Designing a minibinder against a Chloroflexota phasin

The starting design is a 72-residue, three-helix minibinder modelled against a largely helical phasin family protein from a Chloroflexota bacterium.

Target: MRQSGGGSAARAGGTPQQATPKDIARFLIHLKPLVARAIEVRQSWIRELSALDAEVKTGSAAQVTARAGRLGREHVTSFREIRSSTERHQAPEGCQEINRIVFAWLDSLVKACDALVEVGSTGQMAGLKIVQQHVSDARASARRFNSEYQRLISELNVAVRAARRR

Starting binder: MSKETIYIIIAAIGLIFFYLSGGIKNSSAKKKFKKIEKLLYKLAYGDDDDDDEILEELVELINELWKEFQKD

Modelled complex:
């Protein structure tokens, strides 16, 4: 028995999933403020994370781990709310991979904040390596976004040249 | 919807995200991003009669900004 596992079976597959320009534009308009807010929160979080990293070199374990815990608690809710909002938008065809990459980016930031909270709970500085891994995963998502964007620009240029033939 | 239209809008997503990720700092590029955002809003909620003109303008702005990104 074949069943569509990932979405509504009611709109599955029988008709081409063609997004209109208005569908895509409306998706972008809804997504843009979510990404903008995530970047704002991340900029604040990254400054604090950099200050924490400098403190690891000179400060006591107790001070560093307590600060890590506060940093995680102060930011995790914002990233979770934004991640949830990206799930509520259905990405039209053509936007699905970008939407997945944005979700993965936000998910890594949430996991980094959760790992920071855990460092504060345990008092163990070794947990900062887990935080670093999640930050690295977020950077990997940003690189995937750049690669997907470059692919899409190449396809755009091909499509524009074909249309301008006449 | 033509494939050209889909790819124009996907490319606009990418440029907006590049801008928002702090990759663009000069004021000329920021003005072009703001113009792209206004055009996307007109495309999303405006009269269909203007769509072809809006899409052509988007293509020009996207190509200009892409050339700026390639300098990095």
């Amino acid at each position: 028995m074949r069943q569509s596992g990932g979405g509504s079976a009611a709109r599955a597959g029988g008709t081409p999933q063609q997004a209109t320009p208005k569908d895509i534009a409306r998706f972008l308009i809804h997504l843009k403020p979510l990404v903008a807010r995530a970047i704002e929160v991340r900029q604040s979080w990254i400054r604090e994370l950099s200050a924490l990293d400098a403190e690891v070199k000179t400060g006591s374990a107790a001070q560093v781990t307590a600060r890590a815990g506060r940093l995680g608690r102060e930011h995790v809710t914002s990233f979770r709310e934004i991640r949830s909002s990206t799930e509520r938008h259905q990405a039209p065809e053509g936007c699905q991979e970008i939407n997945r990459i944005v979700f993965a980016w936000l998910d890594s930031l949430v996991k980094a904040c959760d790992a920071l909270v855990e460092v504060g709970s345990t008092g163990q500085m070794a947990g900062l390596k887990i935080v670093q891994q999640h930050v690295s995963d977020a950077r990997a998502s940003a690189r995937r976004f750049n690669s997907e964007y470059q692919r899409l620009i190449s396809e755009l240029n091909v499509a524009v040249r074909a249309a301008r033939r006449r | 919807m033509s494939k050209e239209t889909i790819y124009i809008i996907i490319a606009a997503i990418g440029l907006i995200f590049f801008y928002l990720s702090g990759g663009i700092k000069n004021s000329s590029a920021k003005k072009k991003f703001k113009k792209i955002e206004k055009l996307l809003y007109k495309l999303a909620y405006g009269d269909d009669d203007d769509d072809d003109e809006i899409l052509e303008e988007l293509v020009e702005l996207i190509n200009e900004l892409w050339k700026e990104f390639q300098k990095d």

The binder's first helix lays hydrophobic side chains against target I24, V35, F145, Y149, L152 and L156. Its second helix covers target A25, R26 and I29. From the third, D48 and D51 form salt bridges with target K22, while W66 rests against target Y149, Q150 and I153.

All structures and binding outcomes here are computed, with no affinity measurements behind them. Each variant is compared with the reference, the best design so far, and substitutions are always in the binder.

1. What does I13V do? Predicted binding is about the same. The binder's I13 only grazes target L28, I98 and F145, and the shorter valine settles against L28, so the missing carbon seems to matter little.

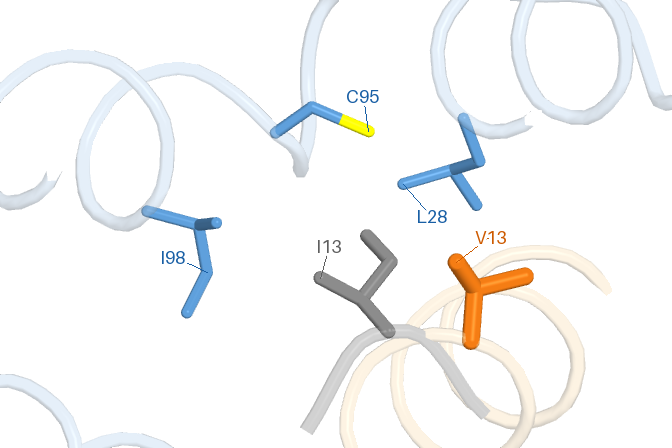
I13V near target L28, C95 and I98, with the old side chain gray, the new one orange and target residues blue. In every panel, a dashed line is a polar contact in that particular model; the discussion ignores those that don't recur across predictions.

2. How does L15H fare? Predicted binding holds level. Leucine lies against target Y149, whereas the more polar histidine meets target K32, perhaps an even trade. The starting design stays the reference.

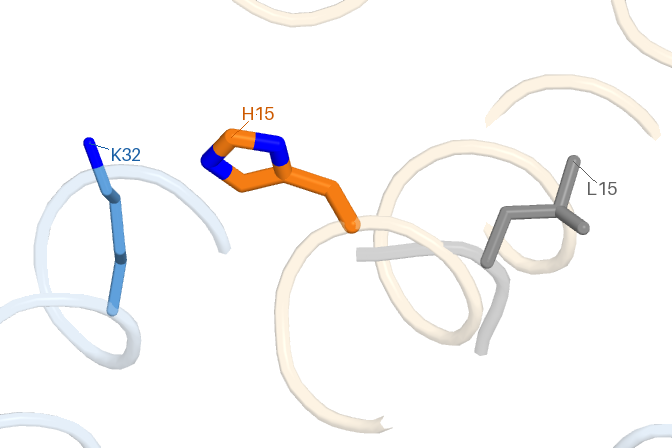
L15H near target K32, with the old binder overlaid on the new pose.

3. What comes of D51E? There is no real change in predicted binding. The longer glutamate touches target P21 and gives up the salt bridge to target K22, which suggests that this particular charge pair is dispensable.

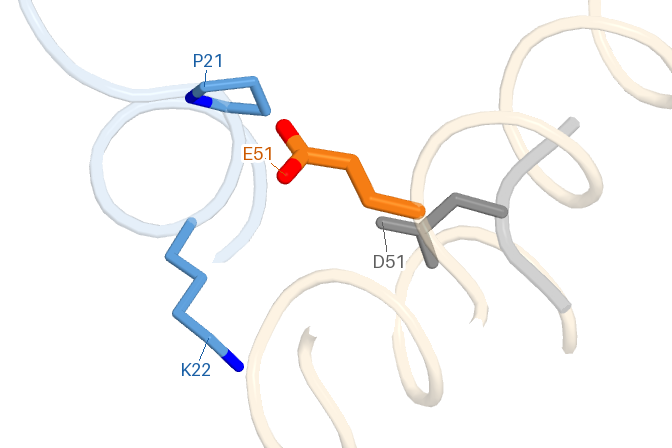
D51E beside target P21 and K22.

4. What about A11V+G14A+A44E+D48Q? Predicted binding is weaker. The variant cannot be placed reliably on the target, so its contacts offer no explanation. It alters both A44, which nestles against target A25 and R26, and D48, a charge partner of target K22, but no single substitution can be blamed.

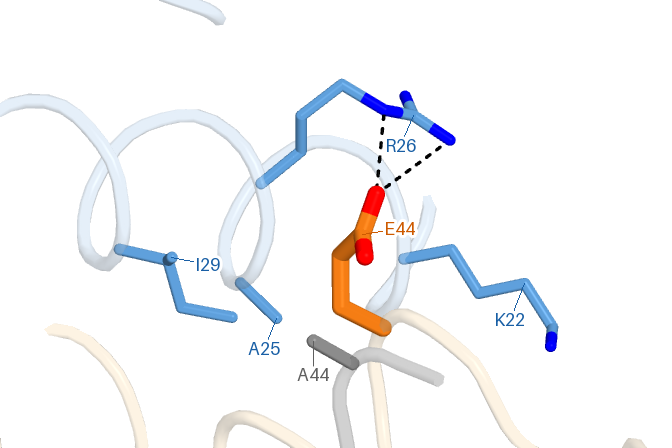
A44E with target K22, A25, R26 and I29.

5. How does G14F compare? Predicted binding is essentially unchanged. Glycine in the first helix brushes target F145 and Y149, and the much larger phenylalanine finds no lasting partner.

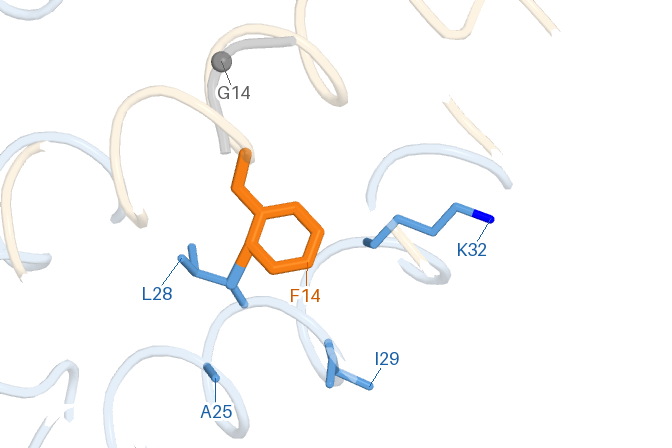
G14F near target A25, L28, I29 and K32, with the old binder overlaid on the new pose.

6. What follows from A11I? Predicted binding stays where it was. Alanine has no consistent target contact, and isoleucine only skims target L28, while binder L43 loses touch with target P21.

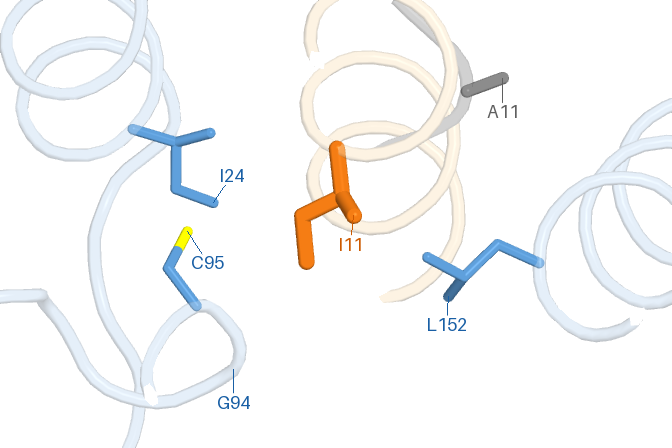
A11I near target I24, G94, C95 and L152, with the old binder overlaid on the new pose.

7. What does G14A do alone? It leaves predicted binding much the same. Alanine generally suits a helix better than glycine, but here it makes no sustained contact with the target.

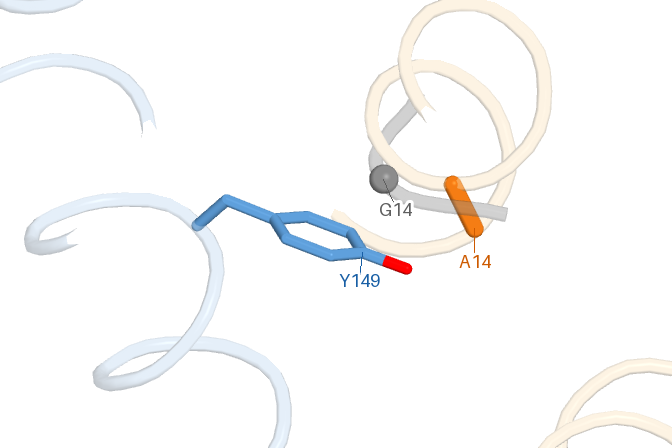
G14A near target Y149, with the old binder overlaid on the new pose.

8. How does I13F fare? Predicted binding is stronger, and this variant becomes the reference. Where isoleucine made only glancing contacts, the ring presses against target L28 and I29, plausibly filling hydrophobic space that isoleucine and valine cannot. The binder also shifts, bringing its I9 onto target A25 and drawing its L43 away from target P21 and A25.

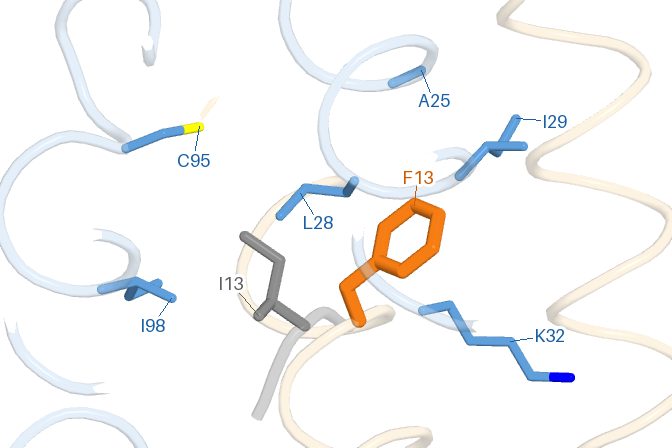
I13F among target A25, L28, I29, K32, C95 and I98.

9. What comes of A44Y? Predicted binding weakens. Tyrosine reaches target I29, but alanine's contact with target A25 and its backbone hydrogen bond to target R26 disappear. Neighbouring binder Y45 leaves R26 too. The ring may be too bulky for this end of the second helix to sit close.

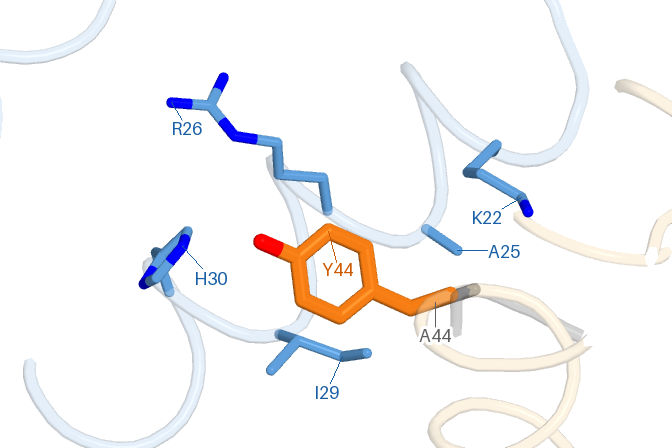
A44Y with target K22, A25, R26, I29 and H30.

10. What about Y7I? The result is weaker predicted binding. In the reference, tyrosine lies along target L152, E155 and L156 and hydrogen-bonds to E155. Isoleucine, shorter and without a hydroxyl, keeps only a faint touch on L156, so both reach and polarity probably matter here.

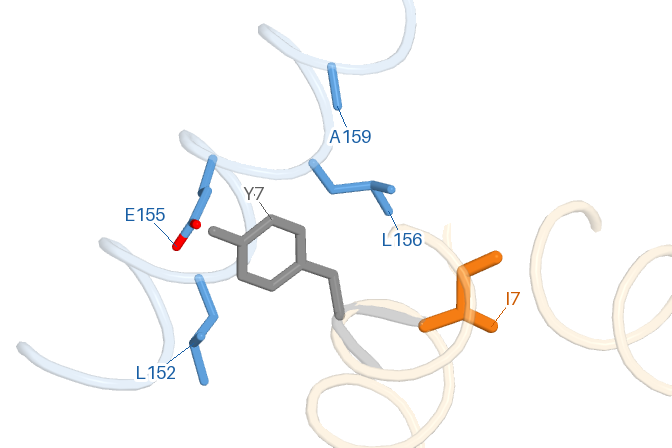
Y7I beside target L152, E155, L156 and A159.

11. How does E4I+I9L+F17Y+F18Q compare? Predicted binding is much stronger, making this the new reference. Binder F18 scarcely reached target N146, whereas glutamine hydrogen-bonds to both N146 and target Y149. Y17 keeps target F145 and exchanges L31 and K32 for V35 and I39. I4 offers target A159 a nonpolar neighbour, L9 retains target I24, and binder M1 gains target A19, T20 and I24. The hydrogen bonds are an appealing explanation, but no substitution is isolated.

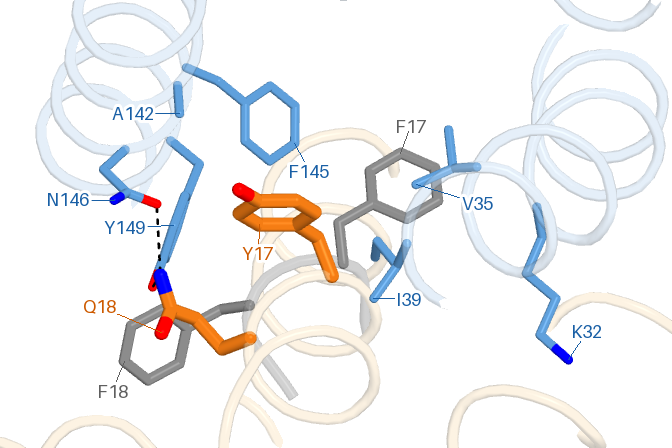
F17Y and F18Q with target V35, I39, F145, N146 and Y149.

12. What follows from F13I+G14L+Y17F+I62A? Predicted binding is far weaker, and the binder sits differently. Position 13 leaves target L28, L31, K32 and F145 for I153, while neither L14 nor F17 holds a contact. A62 loses target I153 and only grazes L156, and binder Y7 loses its hydrogen bond. Undoing I13F may contribute, though the other substitutions could too.

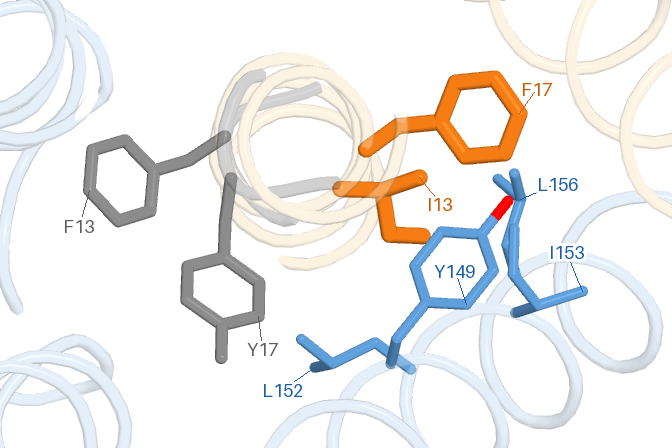
F13I and Y17F with target Y149, L152, I153 and L156, the old binder overlaid on the new pose.

13. What does M1Q+K3N+V59L+I62M do? It gives weaker predicted binding. Glutamine drops methionine's hold on target A19, T20, P21 and I24, and position 3 stays clear of the target. L59 meets target L156 more fully, but M62 loosens from it and leaves I153. Binder Q18 also loses its hydrogen bond to target Y149. The lost contacts may together outweigh the gains.

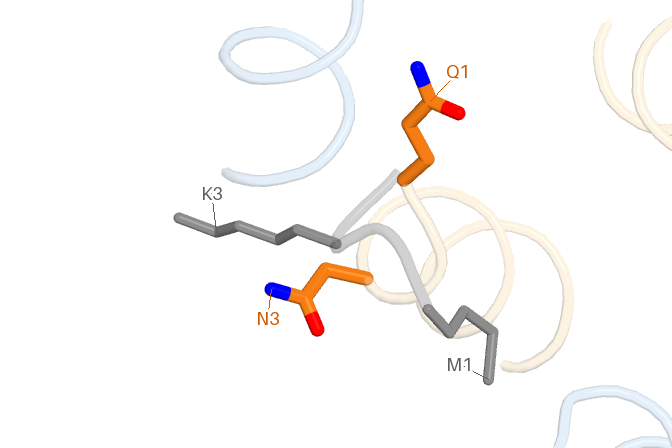
M1Q and K3N, with the old binder overlaid on the new pose and no target residue near enough to draw.

14. How does N63Q fare? Predicted binding strengthens, and the variant takes over as the reference. Asparagine on the third helix hardly reaches target N157. Glutamine carries the same amide one carbon farther out and forms a hydrogen bond with it, the likely source of the gain.

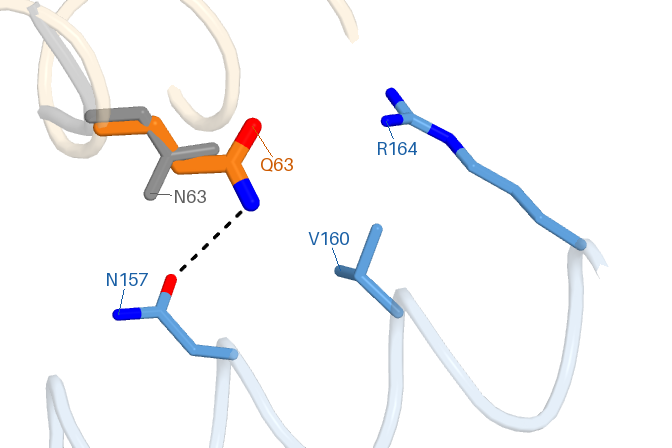
N63Q with target N157, V160 and R164.

15. What comes of T5V+A11L+L20I+Y45M? Predicted binding is much weaker. V5 and I20 keep their predecessors' partners, and L11 extends alanine's contact with target I153 to Y149, L152 and L156. However, M45 abandons target R26, and binder I8 and I10 come off target L156 and L28. Leucine may wedge the first helix outward, but its effect is not isolated.

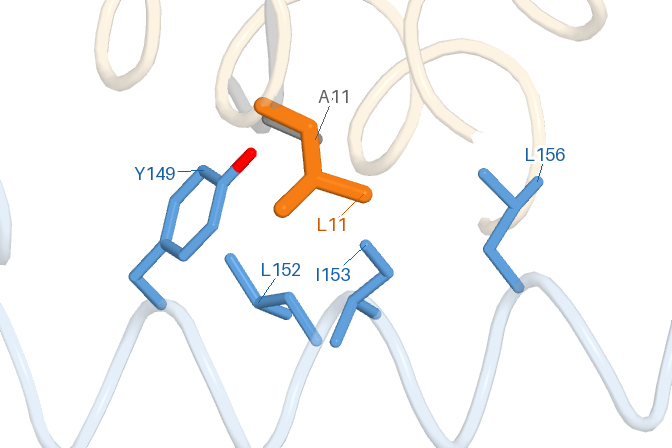
A11L among target Y149, L152, I153 and L156.

16. What does G14A do in the current reference? This time predicted binding is weaker. The added methyl nestles against target F145 and Y149, but binder Q18 loses its hydrogen bond to Y149, L20 leaves target K32, and V59 leaves target L156. The methyl may nudge its neighbours out of place in this setting.

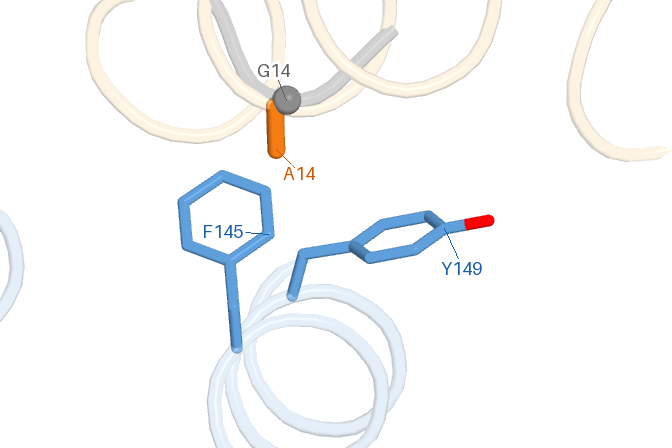
G14A beside target F145 and Y149.

17. What about G14A+L15F+F33V? Predicted binding is stronger, and this becomes the reference. A14 again meets target F145 and Y149, but now binder Q18 keeps its hydrogen bond to Y149. F15 holds target I153 while releasing Y149, binder Y7 gains target L156, and position 33 remains off the interface. Since G14A alone weakens predicted binding, L15F, F33V or both appear to make the difference.

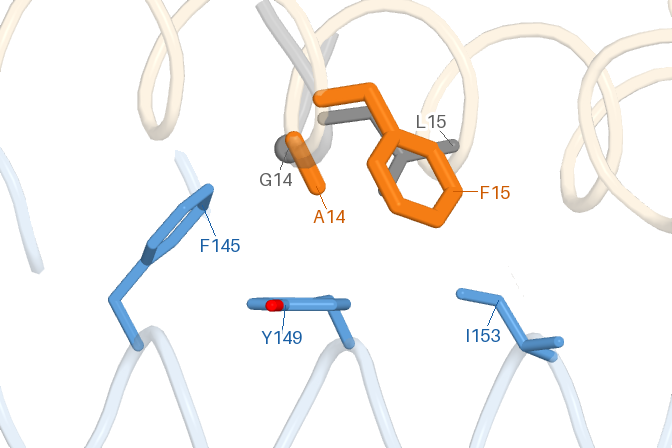
G14A and L15F with target F145, Y149 and I153.

That variant is the best overall, with a confidently modelled interface and far stronger predicted binding than the start. It carries E4I+I9L+I13F+G14A+L15F+F17Y+F18Q+F33V+N63Q.

Final binder: MSKITIYILIAAFAFIYQYLSGGIKNSSAKKKVKKIEKLLYKLAYGDDDDDDEILEELVELIQELWKEFQKD

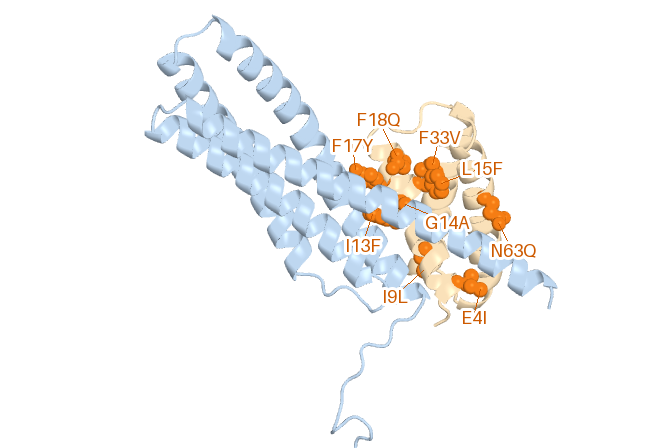
The final complex, with the target pale blue, the binder pale orange and side chains that differ from the start as orange spheres.

For this target, the predictions favor a hydrophobic first helix edged with hydrogen bonds. Binder position 13 does best with phenylalanine against target L28, L31, K32 and I98, and position 7 with tyrosine spanning target L152, E155 and L156. On the third helix, glutamine at 63 has the length to reach target N157. Binder Y17 against target V35, I39 and F145, and Q18 bonding to target N146 and Y149, are also favored, though their support comes from combined substitutions, as does that for keeping M1 and I62.

The predictions also favor a small residue at binder position 44, where the backbone meets target R26, with D48 nearby pairing with target K22. They argue against a bulky ring at 44 and against trading the aromatics at 7 or 13 for isoleucine. Extra bulk at 11 brings no predicted benefit, and alanine at 14 is favored only alongside L15F+F33V. Above all, avoid adding a contact at the expense of those around it.